Q: The target is a bacterial CSD domain-containing protein.

Target sequence: MATGRVKWFNEVKGFGFIEDETGVDVFVHYTAVLDRDNKILPEGEMVEYNKLDTERGPQAEAVRLLNERPKEL

Starting minibinder sequence: SSKRRMKKFAKRIFKEMPGFRKRYPRVPFLIRPLSSGKEEAEEMAMAWLFGLLLTFFAREGEKELEKEVKKLF

Structure prediction before any mutation:
Amino acid sequence: MATGRVKWFNEVKGFGFIEDETGVDVFVHYTAVLDRDNKILPEGEMVEYNKLDTERGPQAEAVRLLNERPKEL
Amino acid sequence: SSKRRMKKFAKRIFKEMPGFRKRYPRVPFLIRPLSSGKEEAEEMAMAWLFGLLLTFFAREGEKELEKEVKKLF
């Protein structure tokens, strides 16, 4: 499980990049976004995700916003 | 096409800017023609190229190149 900040996200095309804590750019496709109605990642928000090493580079899976989890146990 | 122009631009940047090449050594996999020819795979490659270029130019303060890549996508 990794954490990072949404660097940018293109809402029309449904993809963007997360910058992890070490400055590494991690690709995110909207289909990897969990528990959201619109699957859009707001720019600048902190996220938690699984980092998958792909042939093209690091890619995020199971992405969720850290600051917007009001659904308590 | 815009995809061809983006790939040509990315190929030039990869060749001419050692910092980009060092940071994103997997870019040739994004430029390479995809064997499947599937449109979804090409769109994903374009998303990666756009994101990497935009991120690099913003980090390096290359404002004019940042504007150029935004026009291509």

A: Every structure and every effect on binding here is a computational prediction, not a measurement.

Q: The first step is W48L, in the binder's fourth helix. Is binding predicted to be preserved, improved, or reduced?

A: Reduced. Neither the starting binder nor the variant can be placed reliably on the target, so contacts cannot explain why leucine does worse than the larger tryptophan. The start remains the parent sequence, the best design so far and the one each edit is made on.

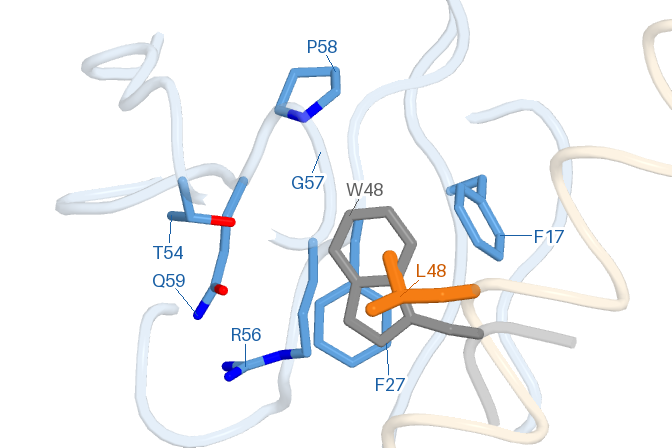
W48L is shown with the old side chain in gray, the new one in orange, and target residues including F17, F27 and R56 in blue. These views use one predicted model apiece and draw its polar contacts as dashes; some don't hold up in repeat predictions, and the text doesn't count them.

Q: Say W48V goes in instead, a small branched side chain. Gain, loss, or no real change in binding?

A: A predicted loss. The placement is again too uncertain to supply a reason, and the parent sequence keeps its tryptophan.

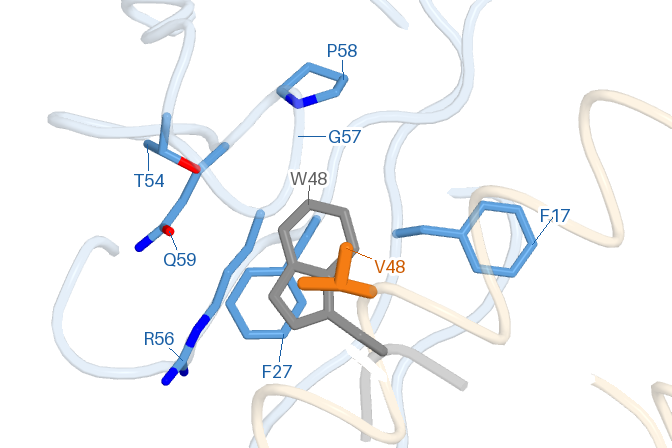
W48V is shown with target residues including F17, F27 and P58.

Q: What's the binding outcome of P33E, in the third helix, where the proline's contacts are likewise uncertain?

A: A large predicted improvement. The binder now takes a well-defined position, with its E33 forming a salt bridge to target R56. The charge pairing probably helps, and so may removing proline, which lacks the backbone hydrogen that knits a helix together. P33E joins the parent sequence.

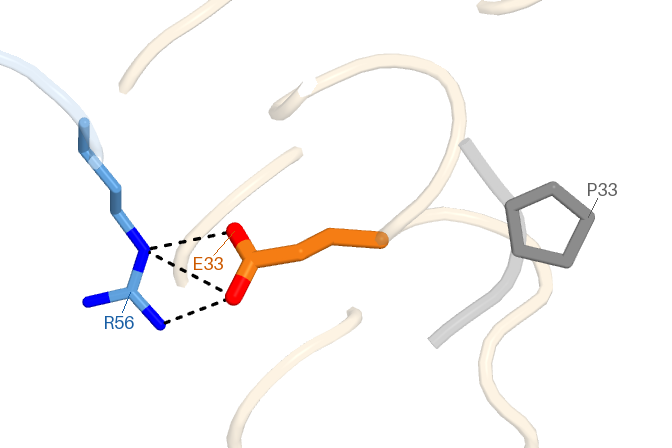
P33E is shown with target R56, the old binder laid onto the new pose.

Q: Binder R23, in the second helix, makes a salt bridge with target D25 and a hydrogen bond to the backbone of target G23. How does R23G compare with the parent sequence?

A: It probably underperforms. Glycine keeps no lasting contact with the target. Losing the arginine's polar links is the likely cost, and glycine's flexibility may also loosen the helix. R23 stays.

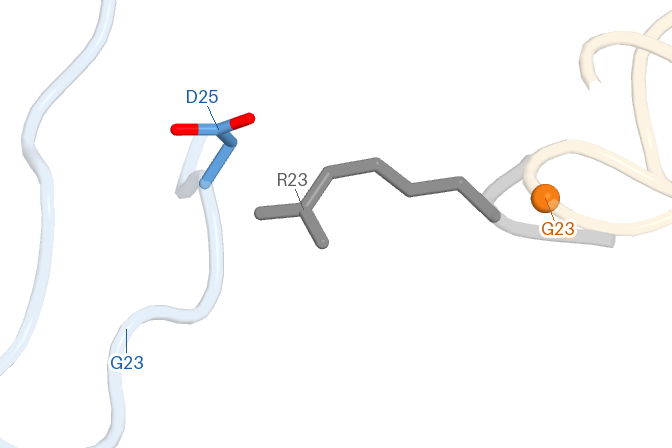
Binder edit R23G is shown with target G23 and D25.

Q: Binder G51, in the fourth helix, only grazes target W8 and F17. True or false: G51F would favor binding.

A: False; it is predicted to disfavor binding strongly. The new ring rests against target F17 and D25, but binder R23 loses its links to target G23 and D25, and binder Y24 loses its hydrogen bond to that same aspartate. The bulk seems to crowd out these polar contacts, so glycine is kept.

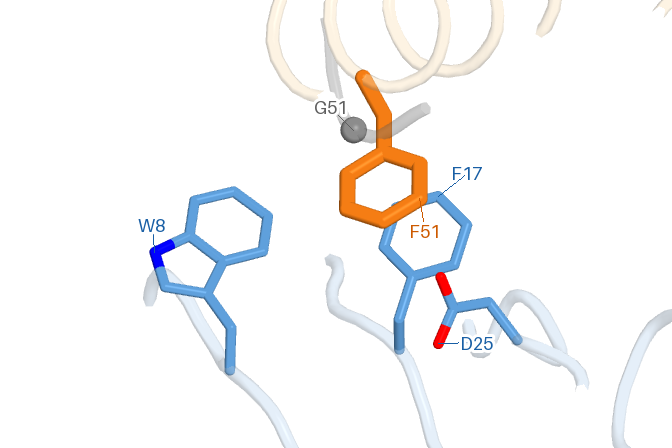
G51F is shown with target W8, F17 and D25.

Q: In the current parent sequence, binder W48 nestles against target F17, F27, R56, G57, P58 and Q59. Is W48V an upgrade or a downgrade here?

A: A predicted downgrade. Valine reaches only target F27. It is probably too short to span the gap from the target's aromatic residues to the stretch from R56 to Q59, as the broad indole ring does.

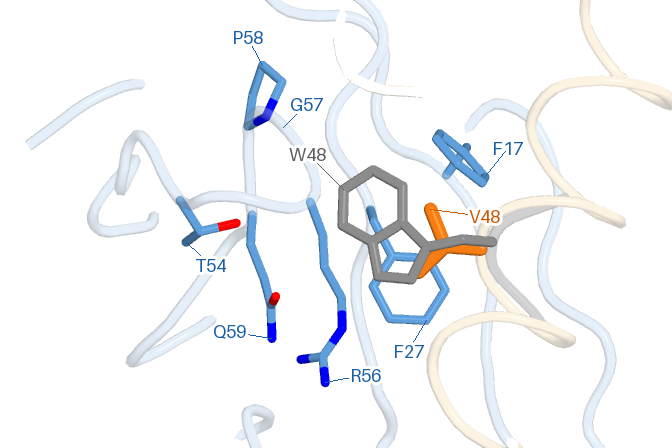
W48V is shown with target F17, F27 and R56 through Q59.

Q: Binder F50, also in the fourth helix, lies against target W8 and F15. Is binding preserved, improved, or reduced following F50D?

A: Improved, in the prediction. Aspartate still touches target F15 and adds a salt bridge with target K13. Binder F73 also trades its packing against target K13 and F15 for a backbone hydrogen bond to that lysine. Pairing with the positive charge apparently outweighs the lost aromatic packing. F50D is carried forward alongside P33E.

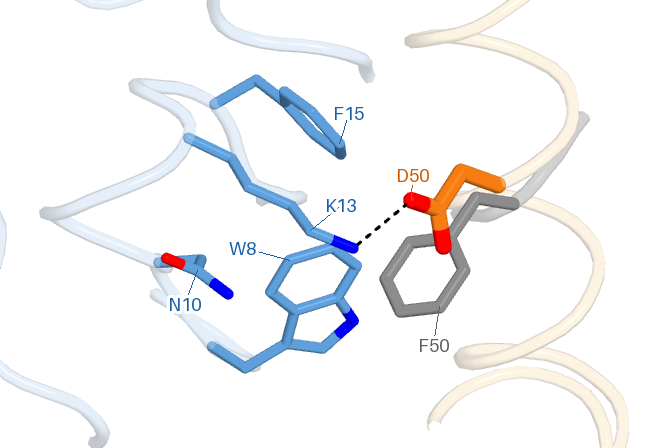
F50D is shown with target W8, N10, K13 and F15.

Q: Binder Y24 sits in a loop, leaning on target D25 and hydrogen bonding to it. Say we put in Y24V. Gain, loss, or no real change?

A: A large predicted loss. Valine has no stable hold on the target. Binder R23 also loses its hydrogen bond to target G23, and binder T55 comes away from target K7. Tyrosine's reach and hydroxyl probably help seat this whole side of the interface.

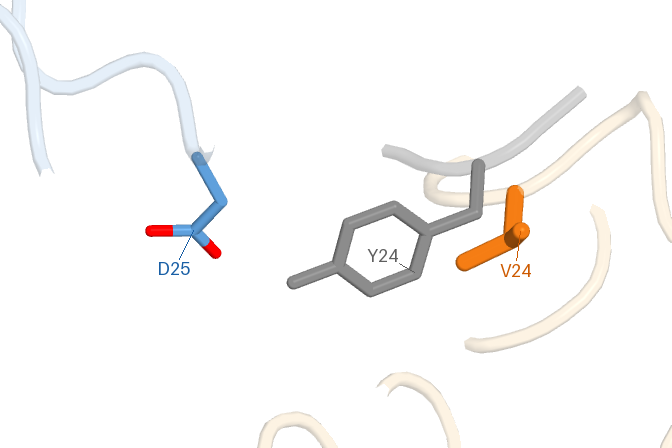
Y24V is shown with target D25.

Q: Binder L30, in the third helix, rests against target R56. What's the binding outcome of L30E?

A: A large predicted reduction, and the binder can no longer be placed with confidence. An acid near arginine might look attractive, but arginine also has a hydrocarbon stem and a flat face that nonpolar groups can cover. Leucine may serve that purpose, though there are no reliable new contacts to check this against.

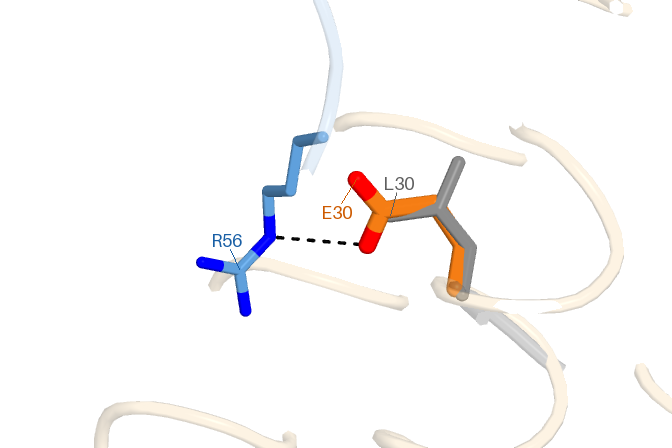
L30E is shown with target R56.

Q: Binder M44, in the fourth helix, touches target F27 and R56. Evaluate M44S against the parent sequence.

A: It probably matches it. Serine only brushes target R56 and no longer reaches F27, which suggests that the methionine's packing adds little. A residue can sit in the interface without carrying it. The edit is not taken forward.

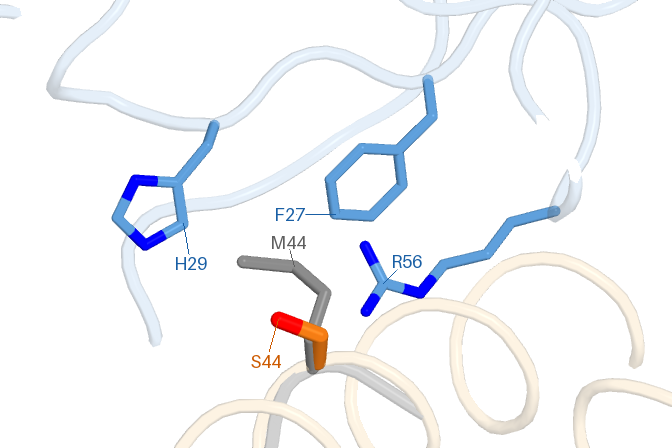
M44S is shown with target F27, H29 and R56.

Q: Binder W48 still spans target F17, F27 and R56 through Q59. True or false: W48I would favor binding.

A: False; predicted binding is far worse. Isoleucine retains only target F27 and R56. Binder A47 leaves target F27, and binder F73 loses its hydrogen bond to target K13. Binder R26 picks up target G57, while binder R23 comes near the like charge of target K7. Being hydrophobic is apparently not enough at position 48.

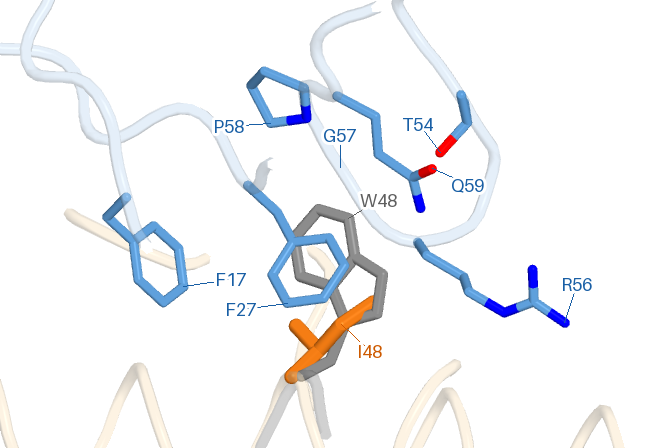
W48I is shown with target residues including F17, F27, R56 and G57.

Q: And W48V, replacing that same tryptophan now that the parent sequence includes F50D: upgrade or downgrade?

A: A large predicted downgrade. Valine again touches only target F27, and binder Y24 stops packing against target D25. The added salt bridge at binder position 50 does not seem to make up for the missing ring.

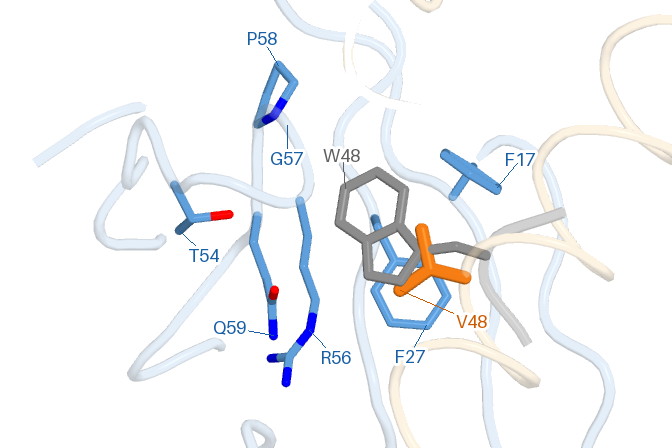
W48V is shown with target residues including F17, F27 and Q59.

Q: W48Y offers those target residues a different aromatic ring. Is binding preserved, improved, or reduced?

A: Reduced, by the prediction. Tyrosine keeps target F17, F27, R56 and G57 and hydrogen bonds to the backbone of P58. It misses target Q59, however, and binder Y24 loses its packing on target D25. The drop is smaller than with isoleucine or valine in this parent sequence, probably because a flat ring replaces part of the indole's surface.

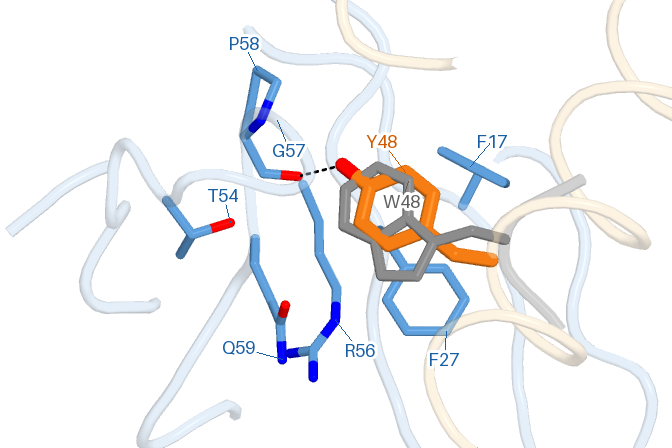
W48Y is shown with target residues including F17, F27, G57 and P58.

Q: Say W48K swaps the tryptophan for a long, positively charged chain. Gain, loss, or no real change?

A: A large predicted loss, with no trustworthy arrangement of the complex left to inspect. Plausibly, lysine lacks the necessary flat surface and brings an unwelcome positive charge near target R56.

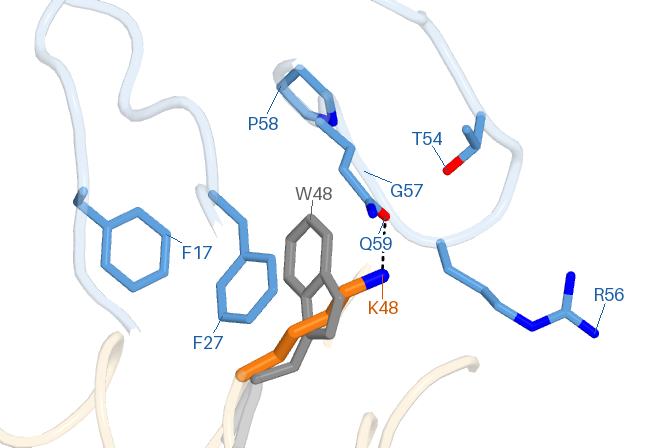
W48K is shown with target residues including F17, F27 and R56.

Q: Binder F29, in the third helix, lies along target E55 and R56. What's the binding outcome of F29Y?

A: No meaningful shift is predicted. Tyrosine covers the same loop residues. Binder R26 gains a salt bridge with target E55, while binder R23 approaches the positive target K7. These changes may offset each other or simply be minor. The parent sequence keeps F29.

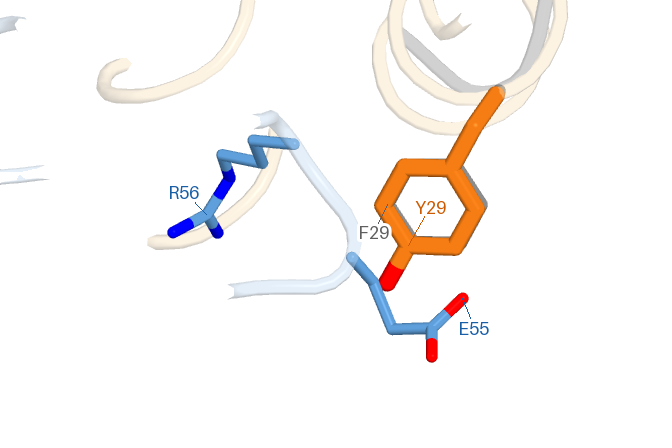
F29Y is shown with target E55 and R56.

Q: W48Q puts a neutral polar side chain where tryptophan meets target F17, F27 and R56 through Q59. How does it compare with the parent sequence?

A: It probably underperforms by a wide margin. Glutamine holds only target F27 and R56. Binder R26 gains contact with target G57, but binder M44 loses target R56. As with the other replacements, the likely trouble is that it cannot fill tryptophan's space.

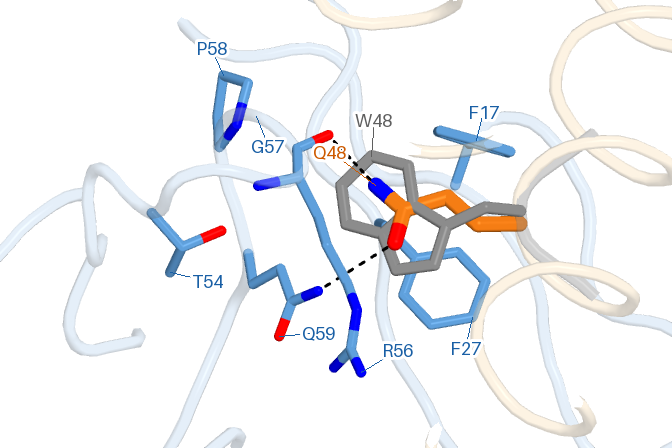
W48Q is shown with target residues including F27, R56 and G57.

Q: Binder A47, in the fourth helix, sits against target F15 and F27. True or false: A47M would favor binding.

A: True, as modelled. Methionine keeps both rings and extends to target H29. Binder F73 also regains its packing on target K13 and F15, although binder R23 nears the like charge of target K7. The longer, flexible side chain probably covers this aromatic surface more fully. This step adds A47M to the parent sequence.

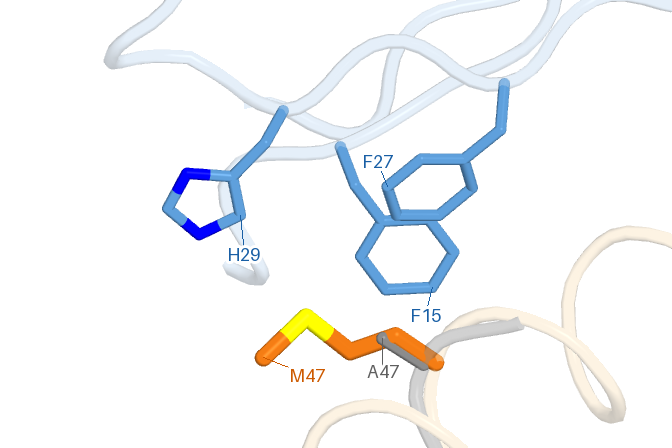
A47M is shown with target F15, F27 and H29.

Q: Binder E33 lies against target R56 and forms a salt bridge with it. Is E33R an upgrade or a downgrade?

A: A predicted downgrade. The new arginine makes no persistent target contact, as might be expected when attraction turns into repulsion. Since arginine suits a helix well, this suggests that glutamate contributes through its charge, beyond merely replacing proline. E33 stays.

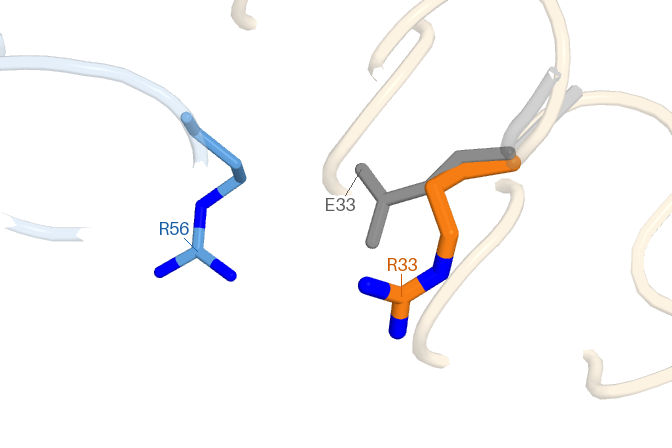
E33R is shown with target R56.

Q: Which design is best overall?

A: The one carrying P33E+A47M+F50D. It is predicted to bind far better than the start, with a confidently modelled interface.

Its sequence: SSKRRMKKFAKRIFKEMPGFRKRYPRVPFLIRELSSGKEEAEEMAMMWLDGLLLTFFAREGEKELEKEVKKLF

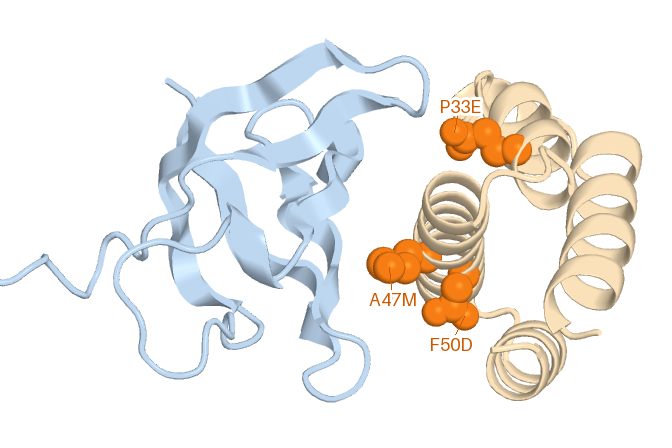
The whole final complex is shown with the target in pale blue, the binder in pale orange, and side chains that differ from the start as orange spheres.

Q: What does this target want from a binder?

A: The predictions favor a helix that covers the target's exposed aromatic strands. Tryptophan at binder position 48 links target F27 to the R56 through Q59 stretch and beats every replacement tried. Methionine at binder position 47 covers target F15, F27 and H29. Binder L52 meets target F17, and binder T55 meets target K7 and W8, though no step tests either.

Around that center, they favor matched polar partners: acids at binder positions 33 and 50 for target R56 and K13, respectively, and binder R23 and Y24 for target D25. Binder position 30 prefers leucine against target R56, while position 44 tolerates serine and position 29 tolerates tyrosine.

They disfavor shrinking binder W48, a bulky ring at position 51, an acid at 30, proline or a positive charge at 33, and stripping the polar side chains from 23 and 24.